Minibinder variants against a bacterial deoxynucleotide monophosphate kinase

The target is a bacterial deoxynucleotide monophosphate kinase.

Target sequence: MNAPSSLICLAGVSGAGKDTLGAYLAKQHGFERVALADPIKAALMGLLQLDPAQLWGDRRNEVDPRFGRAPRELYQRFGQACLELDPEVWLRPFRMRFDAIRRAGGRVVCTDLRTQAEWRAAREMGATIWLIERPGAGAPGALSRHATEMELLGLDRSSFDAVLRNDGTPDALYLTVKHMLEGAVGSRAT

Starting binder sequence: DFLKALKAFAESDDDSDDEDDATESLREILRKNGANPELGDEFLDASGFTKKQLKEVFRELLEN

Predicted starting complex, target first:
Amino acid sequence: MNAPSSLICLAGVSGAGKDTLGAYLAKQHGFERVALADPIKAALMGLLQLDPAQLWGDRRNEVDPRFGRAPRELYQRFGQACLELDPEVWLRPFRMRFDAIRRAGGRVVCTDLRTQAEWRAAREMGATIWLIERPGAGAPGALSRHATEMELLGLDRSSFDAVLRNDGTPDALYLTVKHMLEGAVGSRAT
Amino acid sequence: DFLKALKAFAESDDDSDDEDDATESLREILRKNGANPELGDEFLDASGFTKKQLKEVFRELLEN
């Protein structure tokens, strides 16, 4: 166990349970959910006049007739295009948001880091990185998967501070996480 | 009309404007056509992209 990190980053393929655990951390342990994609979506809200339901809500996959594309495709394309010009373009606002929350005494959970550079930046920010594994998740061809998840899956397991098995009930996962946050003896051993 | 203006910006061959004017062209499109131009302005201010880079981004974003 060390002092609890102000930043927890959840790794794992689509369907492993990252969003479920992120929501649990926010609701039950007071973490603020901060996504790397948030500045991408905020930019498109202004630049393409998309609304919150199209960017963070239920209409993300509903084709927008103005563009002939779903908002999810739009922000994925936009985010990637900017990233190709400046690898730091989305990390910069992410660091600023994290620093502001940390200075206010808060903690952050992030579930959408993708590239090797993003994971390296998280380490430099002092993040605790947990891999979530779920039987059957990450099968080839999983929907909504982007290229950076494949890159992450190829990384050395020693890159993670813990590996969490999500092979039972959500409550079993939550109990394990609660003990890790409270500095149980096991967190000190690893 | 708004999409049309963005596509025209992205496909313009005129890069004669210096990089300091890059965000001004987009801001004008946003002001003429958008309900929330200030949200776009925050990204344009923070990105530091040149006019050529912004055209490249929108070209990639809006292409088939």

All structures and binding effects described here, however reasonable they look, are computed rather than measured.

The first candidate makes the mutations L30Y/G40T/E56I in the starting binder, whose L30 rests on target L47, while G40 only grazes target G46 and L47, and E56 grazes target L85. The combination is predicted to be beneficial and becomes the working design. Y30 keeps the packing and adds a hydrogen bond to the backbone of target L47, T40 settles against target G46 and L47, and I56 makes no lasting contact. Binder E60 also gains a salt bridge to target R77. A closer fit around target L47 may explain the gain, though no mutation is tested alone.

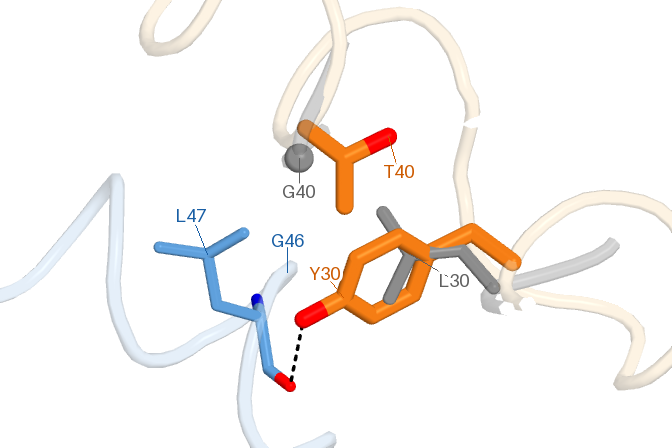
L30Y and G40T beside target G46 and L47, with old side chains in gray, new ones in orange and target residues in blue. Throughout, dashed lines are the polar contacts of just the one model drawn; the text counts only contacts that most of the models share.

Next is F2L/E63A. Binder F2 lies against target L48 and Q49, and E63 has a backbone hydrogen bond with target R69. This pair is also predicted to be beneficial and is carried forward. L2 keeps both neighbors, and A63 has backbone hydrogen bonds with target R69 and R77. Binder N33 and N64 gain similar bonds with target Q49 and R69 respectively, while E60 loses its salt bridge. The binder's tail appears to hold on without needing the glutamate side chain.

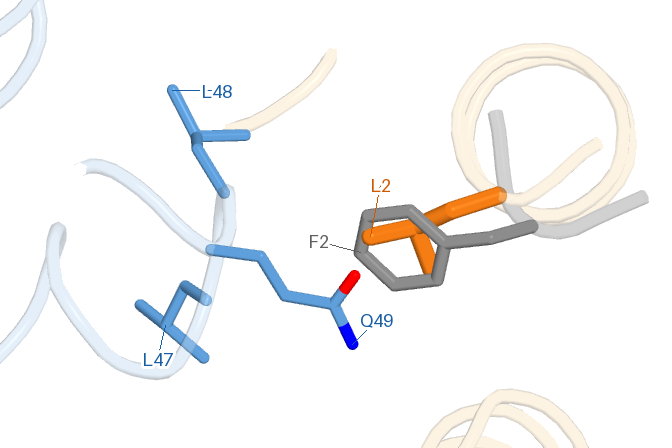
F2L beside target L47, L48 and Q49.

Y30F/E60W/L62R alters the tyrosine bonded to target L47, the glutamate touching target R77 and A81, and the leucine on target F67. The predicted effect is strongly deleterious. The binder cannot be placed reliably, so there are no contacts to interpret. Loss of the hydroxyl, the bulk of tryptophan and a positive charge near the target's arginines are all possible causes.

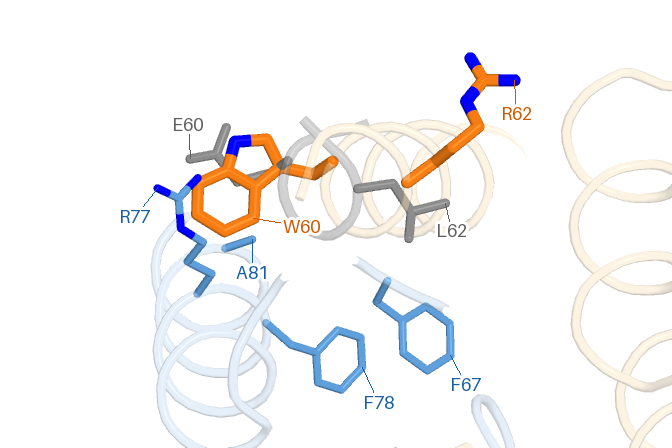
E60W and L62R with target F67, R77, F78 and A81.

A35N/F49L changes two binder loop residues: A35, which skims target Q49, and F49, which covers target C82, L85 and D86. The candidate is predicted to be deleterious. N35 meets target Q49 and hydrogen-bonds to the backbone of target G46, but L49 reaches only target C82. The new polar contact probably fails to make up for the broad face of the ring.

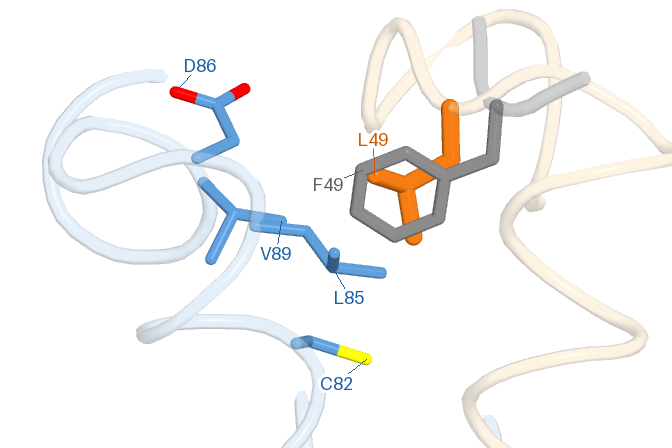
F49L with target C82, L85, D86 and V89.

In T40V/F43P/V57L, the outgoing T40 touches target G46 and L47, F43 sits among target A43, L47, F78, C82 and W90, and V57 meets target F78, A81 and C82. Together the mutations are predicted to be deleterious. L57 adds target L85, but neither V40 nor P43 holds a stable contact. Proline is a likely culprit, since it vacates a hydrophobic pocket and lacks the backbone NH that a helix uses for hydrogen bonding.

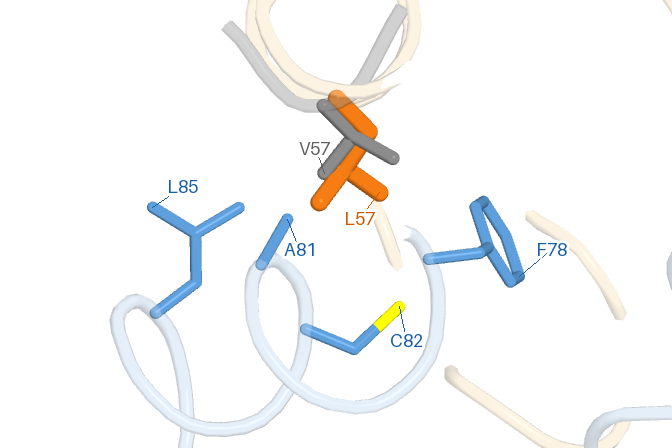
V57L with target F78, A81, C82 and L85.

Q53W/A63Y replaces a glutamine lying on target L85 and the alanine that has backbone bonds with target R69 and R77. It is predicted to be strongly deleterious. W53 still touches target L85, but Y63 merely brushes target R69. Binder F43 also loses target C82, and binder L61 loses target L48, suggesting that the two large rings disturb both the tail and the central packing.

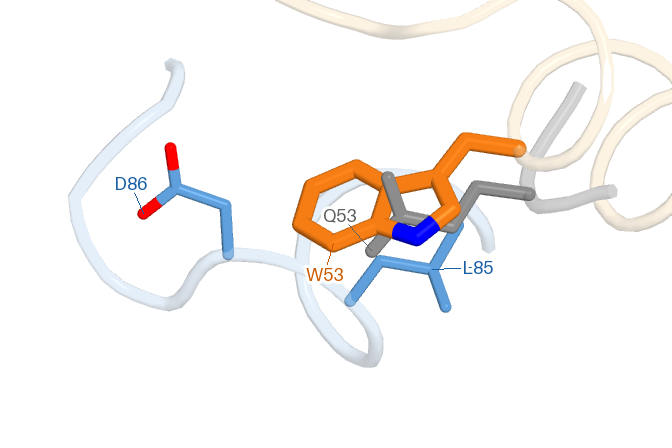
Q53W beside target L85 and D86.

A35S/F43I revisits the alanine near target Q49 and the phenylalanine in the pocket between target L47, F78 and W90. The prediction is deleterious. S35 forms a hydrogen bond with target Q49, while I43 retains only target A43. Hydrophobicity alone seems insufficient here, as the shorter, branched isoleucine does not span the pocket.

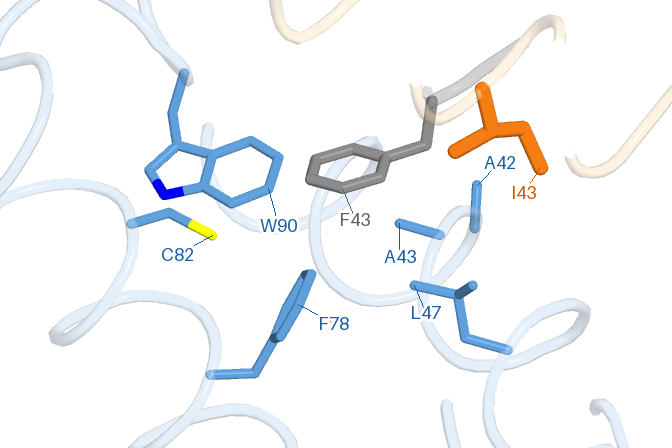
F43I among target A43, L47, F78, C82 and W90.

With L3W/A63Q, the binder exchanges a leucine on target F67 and the alanine bonded to target R69 and R77. The change is predicted to be neutral and is not kept. W3 spreads over target L48, Q49, R66 and F67, and Q63 keeps only the bond with target R69. Binder E60 regains its salt bridge, but L2 loses target L48 and V57 loses target A81, so gains and losses may cancel.

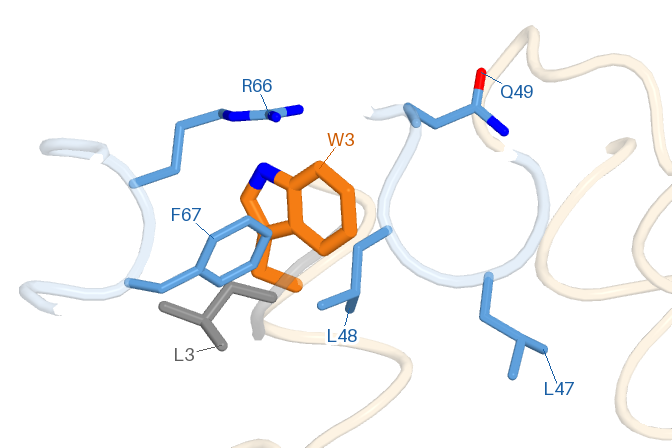
L3W with target L48, Q49, R66 and F67.

Y30F/N33V/L61A involves the tyrosine on target L47, an asparagine that has a backbone bond with target Q49, and a leucine nestled against target L48, L74 and F78. This set is predicted to be deleterious. F30 still packs but cannot make the hydroxyl's hydrogen bond, V33 has no persistent partner, and A61 touches target R77 and F78. Either the missing bonds or the smaller side chain at 61 could be responsible.

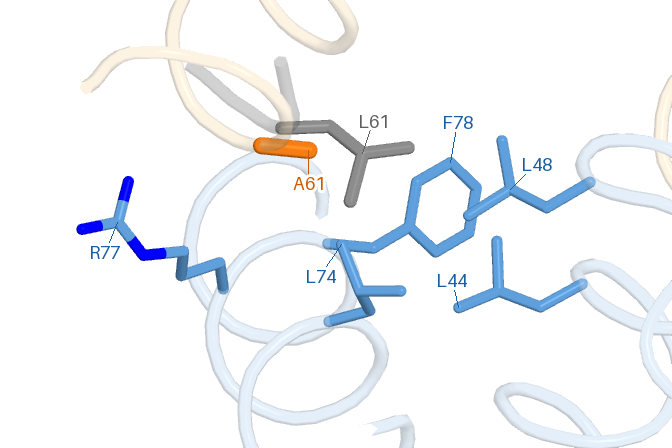
L61A with target L48, L74, R77 and F78.

L39P/F43N/A63I changes the leucine on target M45 and G46, the pocket phenylalanine, and the alanine bonded to target R69 and R77. It too is predicted to be deleterious. P39 and I63 make no regular contact, and N43 only skirts target G46 and L47. A proline within a helix and a polar amide at a hydrophobic site are both plausible liabilities.

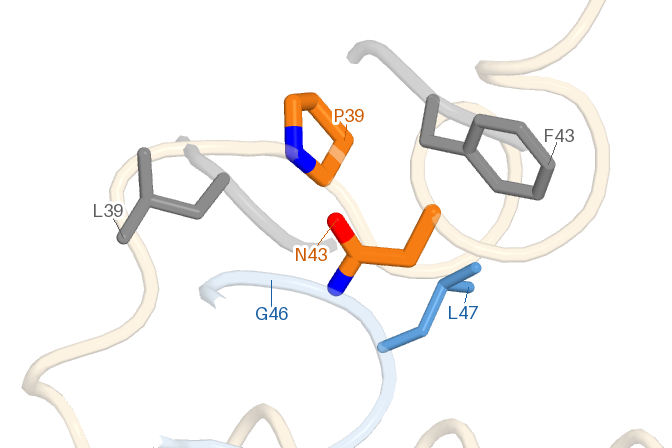
F43N and L39P near target G46 and L47, with the old binder laid onto the new pose.

Y30I/V57L replaces the tyrosine bonded to target L47 and the valine on target F78, A81 and C82. The expected effect is deleterious. I30 touches target L47 without a hydrogen bond, and L57 trades target F78 for L85. The lost bond is a reasonable explanation, although V57L has now appeared in two unfavorable candidates and may contribute.

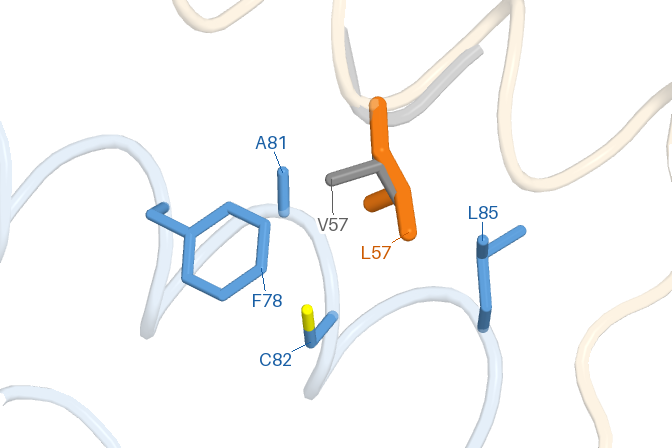
V57L against target F78, A81, C82 and L85.

In Y30V/Q53F/L61I, the original side chains contact target L47, target L85, and the target's L48, L74 and F78 cluster, respectively. The candidate is predicted to be strongly deleterious. V30 keeps the packing but not the hydrogen bond, F53 stays on target L85, and I61 exchanges target L74 for R77. Removing Y30 and putting a ring at 53 each echo earlier losses, so both may play a part.

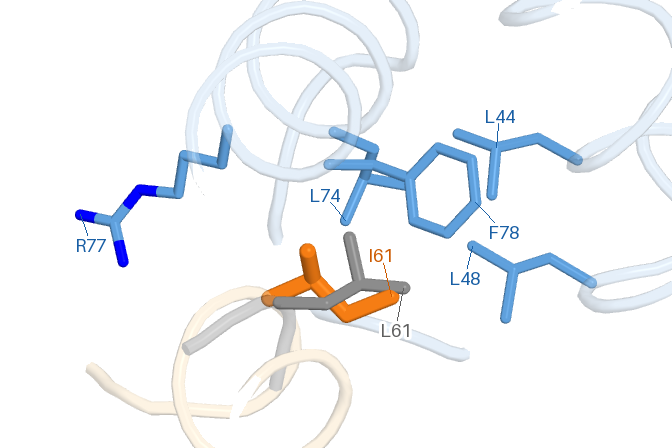
L61I with target L48, L74, R77 and F78.

L39A/L61G shortens two binder leucines, one on target M45 and G46 and the other on target L48, L74 and F78. The pair is predicted to be strongly deleterious, and no dependable bound arrangement emerges. Presumably too much hydrophobic surface is removed, and the flexible glycine may also loosen the binder's fourth helix.

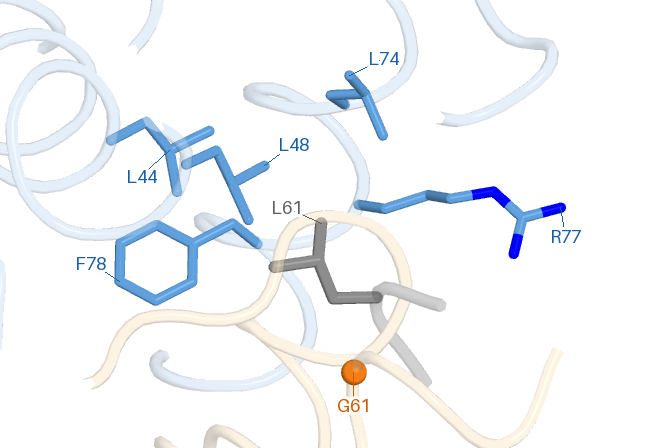
L61G near target L48, L74, R77 and F78, with the variant laid onto the earlier design's pose.

Q53V/L61V puts valine in place of the glutamine on target L85 and the leucine on target L48, L74 and F78. It is predicted to be beneficial and becomes the working design. V53 hardly reaches target L85, and V61 lies on target R77 and F78. Elsewhere, binder L2, Y30 and F58 pick up target F67, Q49 and L47 respectively, while T40 loses its packing and N33 its hydrogen bond. The valines' own contacts do not explain the gain, but their smaller size may let the binder seat differently.

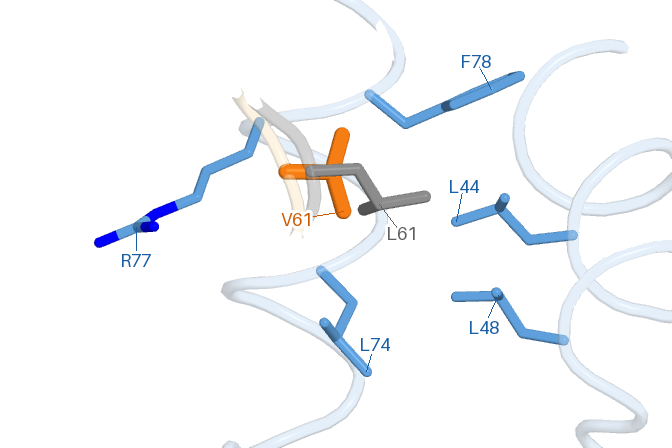
L61V with target L48, L74, R77 and F78.

Y30L/V61L restores two starting residues, replacing the tyrosine on target L47 and Q49 and the valine on target R77 and F78. The reversal is predicted to be strongly deleterious. L30 touches only target L47, with no hydrogen bond, and L61 meets target L74 and F78. Since earlier working designs accommodate L61, losing the tyrosine is plausibly a substantial part of the cost.

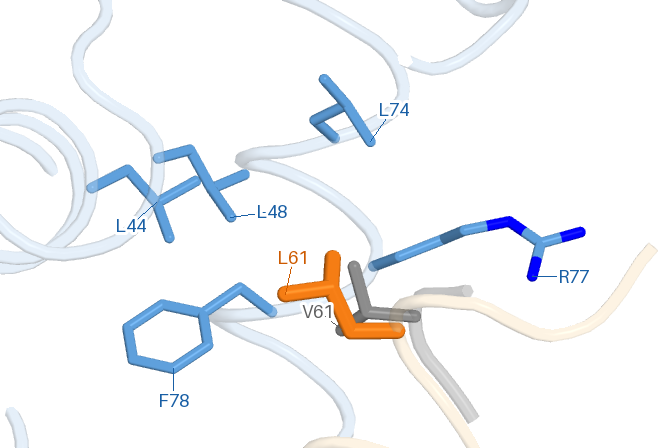
V61L with target L48, L74, R77 and F78.

V57I/L62F enlarges the valine on target F78, A81 and C82 and a leucine that now only grazes target F67. The predicted result is neutral, and the working design is unchanged. I57 adds target L85 and F62 rests on target F67, but binder F58 loses target L47. The added bulk seems to redistribute the packing without improving it.

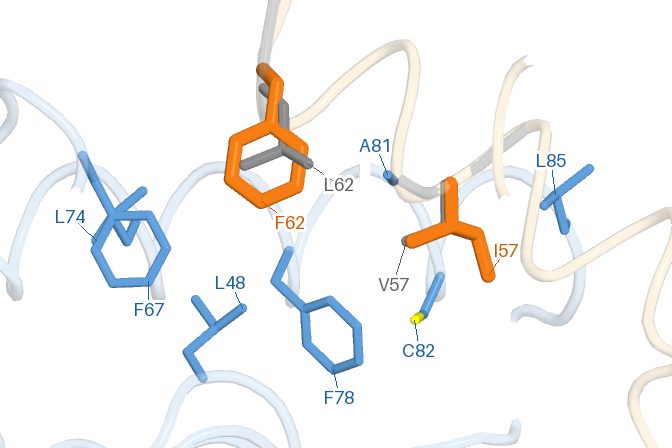
V57I and L62F with target F67, F78, A81, C82 and L85.

The best design overall is the Q53V/L61V candidate, which carries F2L/L30Y/G40T/Q53V/E56I/L61V/E63A relative to the start and is predicted to bind far better than the starting binder.

Final sequence: DLLKALKAFAESDDDSDDEDDATESLREIYRKNGANPELTDEFLDASGFTKKVLKIVFREVLAN

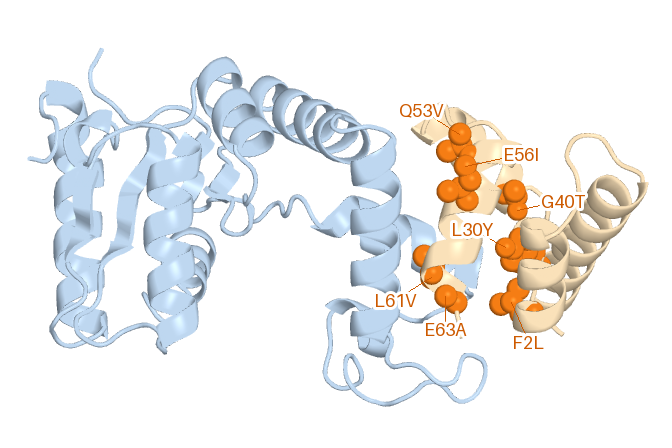
The final complex, with the target in pale blue, the binder in pale orange and side chains that differ from the start as orange spheres.

The predictions favor a binder that covers the target's hydrophobic surface around L47, F78 and C82 and makes hydrogen bonds along its edge. Because every candidate combines mutations, preferences at single positions are inferences. The clearest are tyrosine at binder position 30, which both packs against target L47 and bonds to its backbone, and phenylalanine at 43, which reaches across target A43, L47 and F78. Every candidate that replaces either is predicted to be deleterious. Also favored are phenylalanine at 49 over target C82 and L85, compact hydrophobic residues such as valine at 57 and 61 against target F78, leucines in the first helix near target F67, and a small residue at 63 that preserves the backbone bond with target R69. The predictions argue against proline in the third helix, glycine at 61, aromatic rings at 53, and giving up central packing for a peripheral hydrogen bond. Extra bulk near target F67 adds contacts but shows no predicted benefit in the combinations tried.